Target, a RidA family protein from Notoacmeibacter: MLKTLNPSSVAKPPSNYSQAVLVPPNARWLYVSGQLGVDRDGTLASGFEAQMATAMANVFKILDEADMSPSDIVTLRVFAADNGPETVESYRRLRDTMMGDHAPAALFVAVDGFTNPAFRVEIEAVAAAT

Starting nanobody, numbered sequentially along its chain: EVQLVESGGGQVETGGSLRLSCQASGSISSIYVMAWFRQRPGKEREFVATITSRKGKTTYGSSVKGRFTISRDNAKSTVYLQMNSLKPEDTAVYYCYALYRNGASWGQGTQVTVSS

Predicted structure:
Amino acid sequence: MLKTLNPSSVAKPPSNYSQAVLVPPNARWLYVSGQLGVDRDGTLASGFEAQMATAMANVFKILDEADMSPSDIVTLRVFAADNGPETVESYRRLRDTMMGDHAPAALFVAVDGFTNPAFRVEIEAVAAAT
Amino acid sequence: EVQLVESGGGQVETGGSLRLSCQASGSISSIYVMAWFRQRPGKEREFVATITSRKGKTTYGSSVKGRFTISRDNAKSTVYLQMNSLKPEDTAVYYCYALYRNGASWGQGTQVTVSS
């Protein structure tokens, strides 16, 4: 079972994530390639929020293939095309909604660009389960 | 897979109310989150409201908070969006969205038009 760690010697997270996730010995590991806001048919969703929703759904599909669930996510890394206040707010809201009660380790950064300028977000994940 | 059927769209005057419904079918026991998004004319599709299946936690976009209410009837696998105090800027195609264990589904959208 994954154990979240939020040591008192480190500042509290500014949003709903954990400072670390401790993985038990002998866990199976899954490394999820960066997921884009592109569905199975190759259709790119319109705008950051729809792209993030689609990318998260792609992560969930990959977890299911490995017989894992969103509660098995160790870290969620979100790369975005910008870091404006509305984008950061949308990221936090969508992450919290889609992760439910689970608050994994997390990263959000704005990057200079993606392989296609229409991409607004890319999500990489690491999961572990026993 | 999960299929979504939306209803309740239409035309309403400013200040009016409208209730959208979205019924899910198929592999519905695996639904994690249901949500409403909208696409206003000339704008990108944007988040409106979500509700989690397990605990019923709700989240709202800043432009609709306090005016819209998302709710669910788990026995009917249906999510509602109660839209009160409607404004012309709420005119949009509203899309139902479901996130489930092995995928996600979008509805076809329902038009809401708020006249002056």

All structures and outcomes described here came from computational prediction, and none was measured.

## Variant 1: Y32I

Y32I was expected to be a much weaker binder than the starting design. The binder's Y32, in CDR1, had rested against F60 on a target helix, but with isoleucine no reliable complex was predicted. A short, branched side chain probably could not replace the broad contact between aromatic rings.

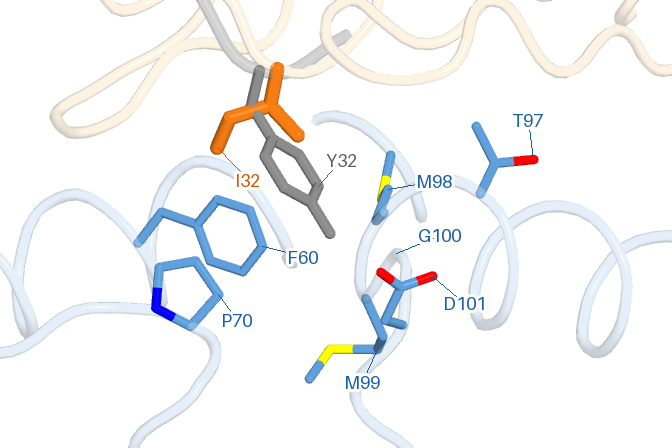
Y32I near target F60, P70 and T97, with the old side chain gray, the new one orange and target residues blue. Each close-up shows one of several predicted models, with close polar atoms joined by dashes; the description keeps to bonds found in a majority of the models.

## Variant 2: Y97H

The CDR3 swap Y97H was far inferior by the score. The binder's tyrosine had hydrogen-bonded to the backbone of target A53 and packed against target A53 and M98. Histidine, which left the docking uncertain, is shorter and more polar, and may have been unable to do both jobs.

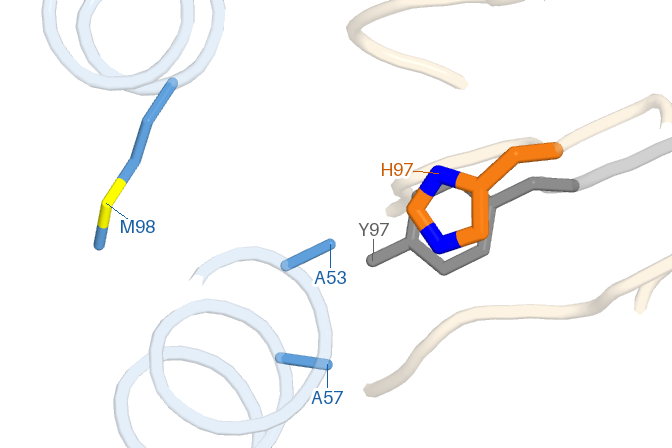
Y97H with target A53, A57 and M98.

## Variant 3: V33Q/G103T

Together, V33Q/G103T were computed to be highly unfavorable. The binder's V33 (CDR1) had leaned on target T97, while its G103 (CDR3) only grazed target A57 and K61. No dependable placement emerged. Both swaps added bulk, but their effects could not be separated.

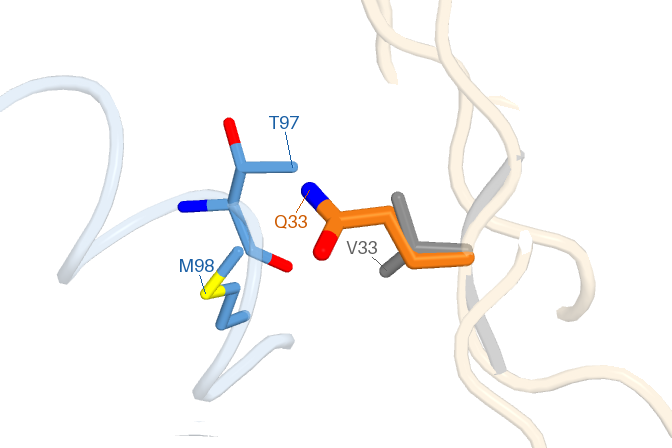
V33Q, laid onto the earlier design's pose, with target T97 and M98.

## Variant 4: Y97L

Y97L was inferior by the score to the current lead, still the starting design. Leucine offered a nonpolar surface but no hydroxyl for the backbone of target A53, and its position on the target was unresolved. Hydrophobicity alone seemed insufficient here.

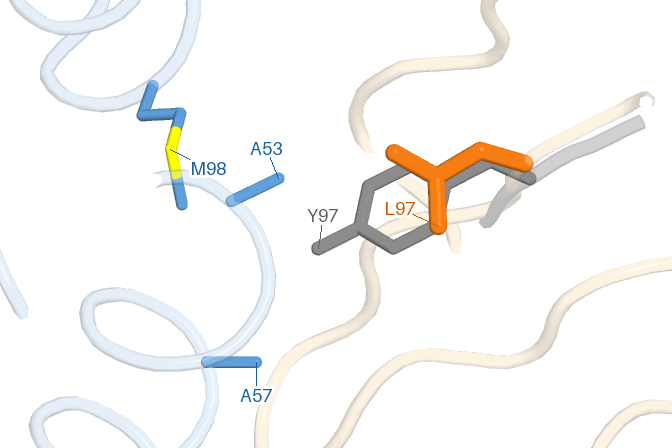
Y97L beside target A53, A57 and M98.

## Variant 5: Y97A

With Y97A, the nanobody was expected to be a far weaker binder. Alanine removed both the ring and the hydroxyl that had engaged target A53 and M98, and no clear binding mode remained. Histidine, leucine and alanine all fell short, suggesting that the site needed tyrosine's combination of reach, packing and hydrogen bonding.

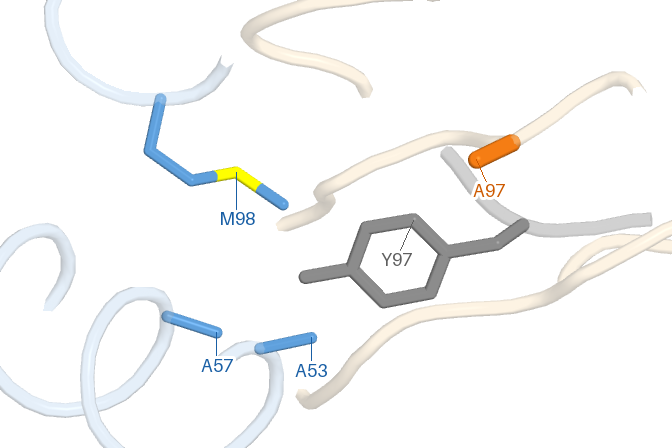
Y97A and target A53, A57 and M98.

## Variant 6: L99D/N102R

The CDR3 pair L99D/N102R was computed to be very unfavorable. The binder's L99 had sat on a hydrophobic patch of target A57, F60 and M98, and its N102 against target D64. The variant could not be docked with confidence. Burying a charge in that patch would plausibly be costly, although neither swap was tested alone.

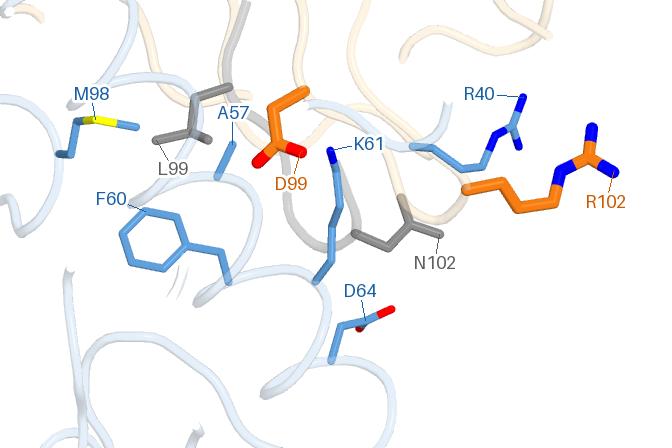
L99D/N102R with target R40, A57, F60, K61, D64 and M98.

## Variant 7: Y100F

Y100F was about level with the current lead by the score and was not kept. Both tyrosine and phenylalanine at this CDR3 position merely brushed target F60. Unlike the tyrosine at binder position 97, this one had little role at the interface, and its hydroxyl appeared dispensable.

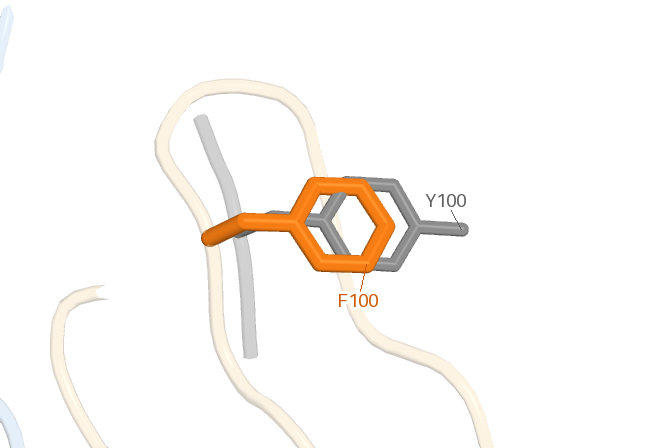
Y100F, with no target residue close enough to be drawn.

## Variant 8: G103L/A104L

G103L/A104L proved far inferior by the score. These small CDR3 residues had been in only light contact with target A57 and K61, and the leucine version had no trustworthy pose. The extra bulk may have crowded the target helix or reshaped the loop, with either swap or both responsible.

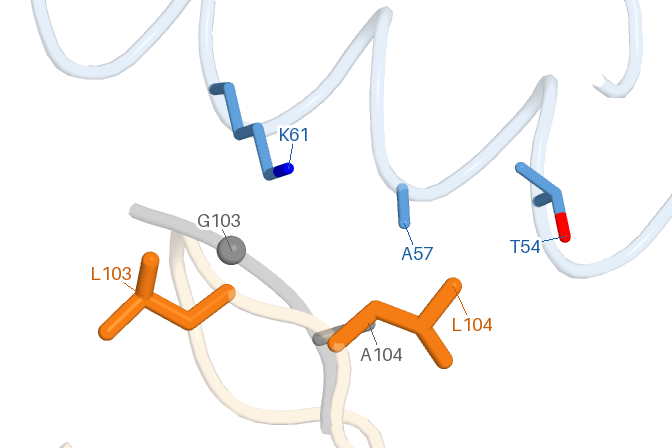
G103L/A104L near target T54, A57 and K61.

## Variant 9: Y32L

Y32L was expected to be a weaker binder, though the drop was smaller than with isoleucine. The tyrosine's packing against target F60 again gave way to an uncertain complex. That both aliphatic replacements lost ground suggested a preference for a large, flat ring.

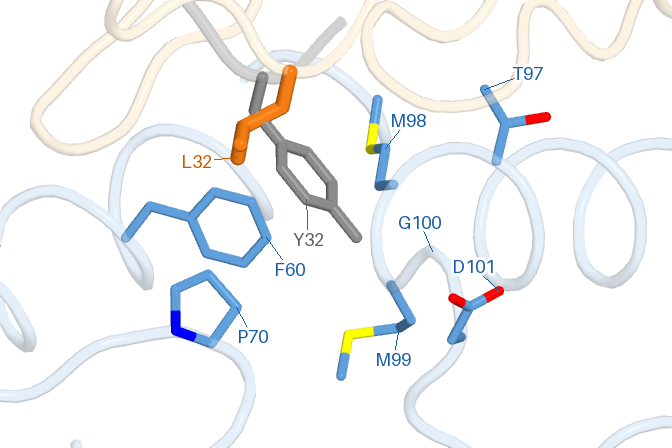
Y32L with nearby target residues, including F60, P70 and M98.

## Variant 10: K55H/R101H

A large unfavorable change was computed for K55H/R101H. The binder's K55 (CDR2) had formed a salt bridge with target D101, and its R101 (CDR3) had paired with target D64 and D67. The variant found no convincing orientation. Histidine is shorter and mostly uncharged at neutral pH, so it probably replaced these ion pairs poorly, but each swap's share was unknown.

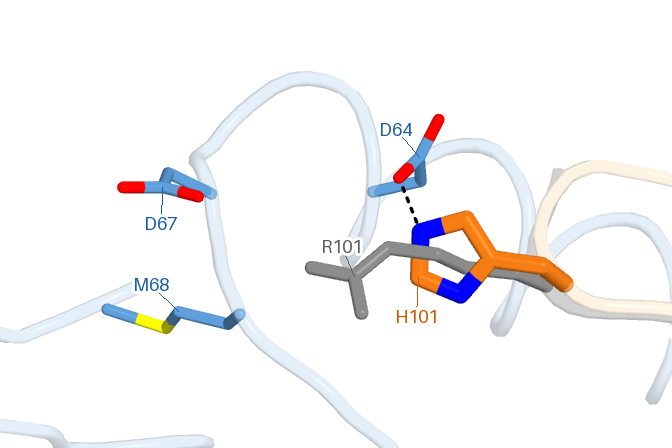
R101H with target D64, D67 and M68.

## Variant 11: A104G

A104G was superior by the score and became the current lead. Like alanine, glycine only skimmed target A57 and K61. Elsewhere, the binder's framework Q39 gained a hydrogen bond to target S46, while binder Y97 stopped packing on target M98 and binder R101 on target D64. These contacts did not clearly explain the gain; a more flexible CDR3 may have let the nanobody settle differently.

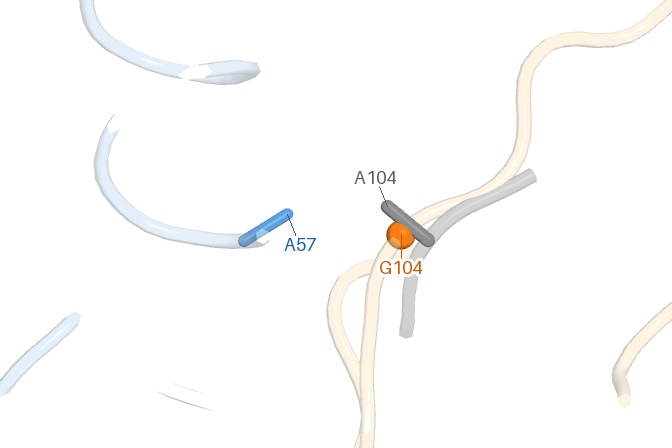
A104G beside target A57.

## Variant 12: R101S

Adding R101S to the A104G lead was computed to be unfavorable. The arginine's salt bridge with target D64 disappeared, leaving serine in faint contact with target F60 and D64. The binder's R45 also lost its backbone hydrogen bond to target S46.

New links formed from binder R54 to target D101, binder N102 to target D64 and binder W106 to target T54, but they did not compensate. A long, positive side chain appeared to suit this acidic spot.

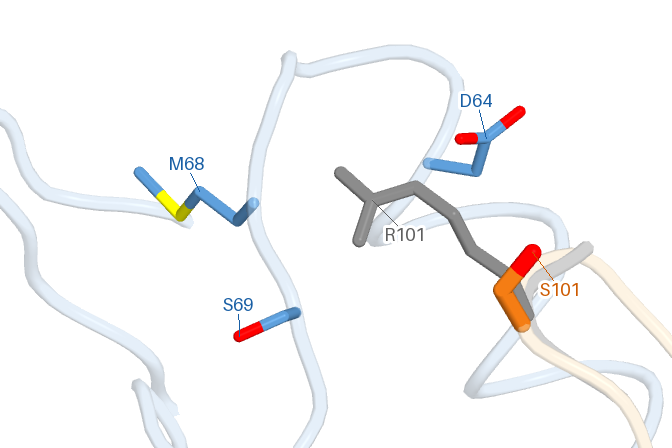
R101S with target D64, M68 and S69.

## Variant 13: T59L

T59L was expected to be a much weaker binder than the current lead. The binder's T59, in CDR2, had lain against the helical target residue R93, and with leucine the complex was no longer well defined. A larger, wholly nonpolar side chain may have fitted poorly beside that arginine.

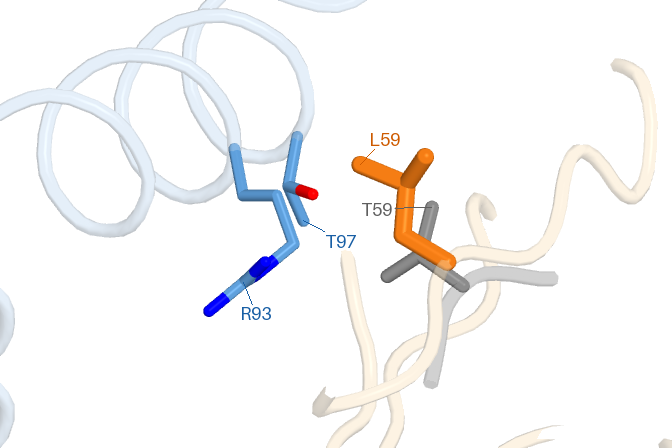
T59L near target R93 and T97.

## Variant 14: N102G

N102G was computed to be favorable and joined A104G in the current lead. Asparagine had packed against target D64, whereas glycine lay only loosely near target F60, K61 and D64. Meanwhile, binder R101 regained its salt bridge with target D67, and binder W106 formed a hydrogen bond to target T54. Removing the side chain perhaps freed the loop to position its neighbors better.

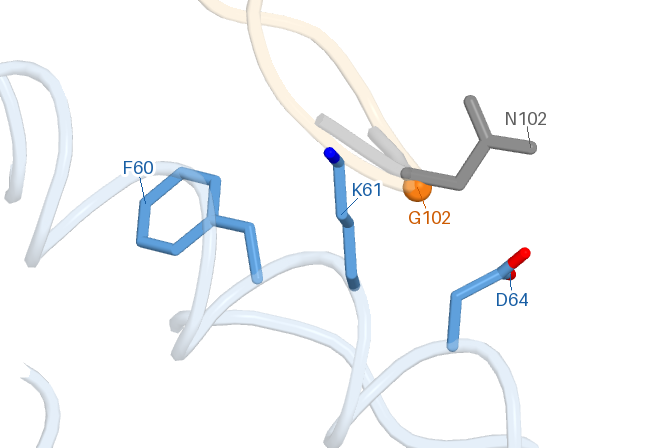
N102G with target F60, K61 and D64.

## Variant 15: M34T/R54Y

M34T/R54Y was superior by the score, and both swaps were carried forward. Binder position 34, in CDR1, made no persistent target contact before or after. In CDR2, R54 had formed a salt bridge with target D101, while tyrosine had no lasting partner. The contacts therefore did not account for the improvement, and neither swap could be credited alone.

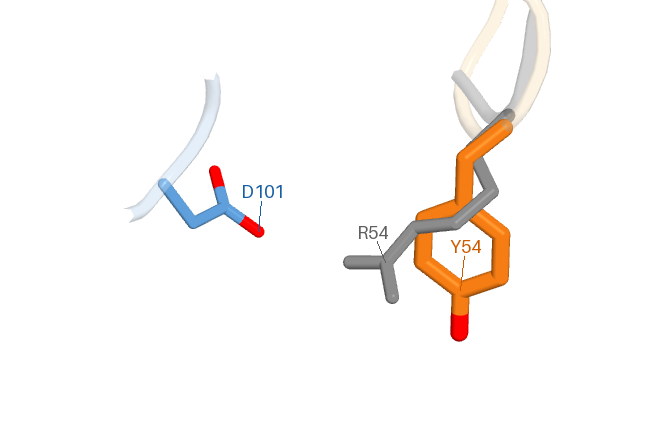
R54Y with target D101.

## The resulting design and the target's preferences

The best design carried M34T/R54Y/N102G/A104G. It was far superior to the start by the score, and its interface was predicted with confidence.

Final nanobody: EVQLVESGGGQVETGGSLRLSCQASGSISSIYVTAWFRQRPGKEREFVATITSYKGKTTYGSSVKGRFTISRDNAKSTVYLQMNSLKPEDTAVYYCYALYRGGGSWGQGTQVTVSS

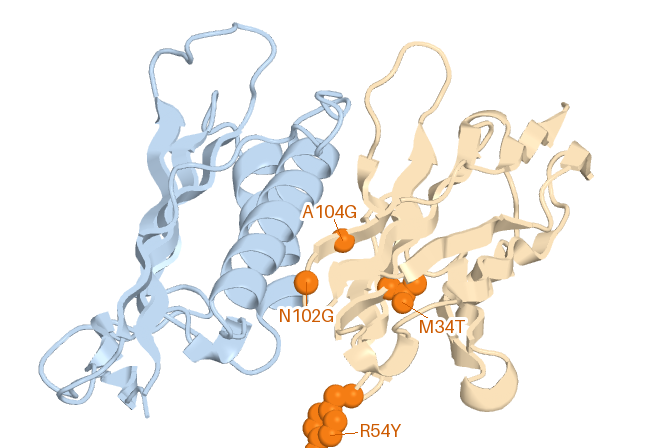
The whole final complex, with the target pale blue, the binder pale orange and side chains that differ from the start as orange spheres.

The predictions favored keeping the main anchors on the target's helices. These were binder Y32, a ring against target F60 and P70; binder Y97, a tyrosine reaching the backbone of target A53; and binder R101, a long cation for target D64 and D67. Hydrophobic binder L99 covered target A57, F60 and M98, and compact binder V33 met target T97, though both were changed only in paired swaps. Threonine was preferred to leucine at binder position 59.

The framework supplied further contacts that no variant tested. Binder Q39 and R45 engaged target S46, binder E44 paired with target R120, binder F37 and F47 met target E49, and binder W106 lay against target A50 and T54.

Around these anchors, the predictions favored glycine at binder positions 102 and 104, tolerated phenylalanine at 100, and did not require a salt bridge to target D101. They argued against smaller replacements for Y32, Y97 or R101 and, more tentatively, against a charge at 99 or added bulk at 103 and 104.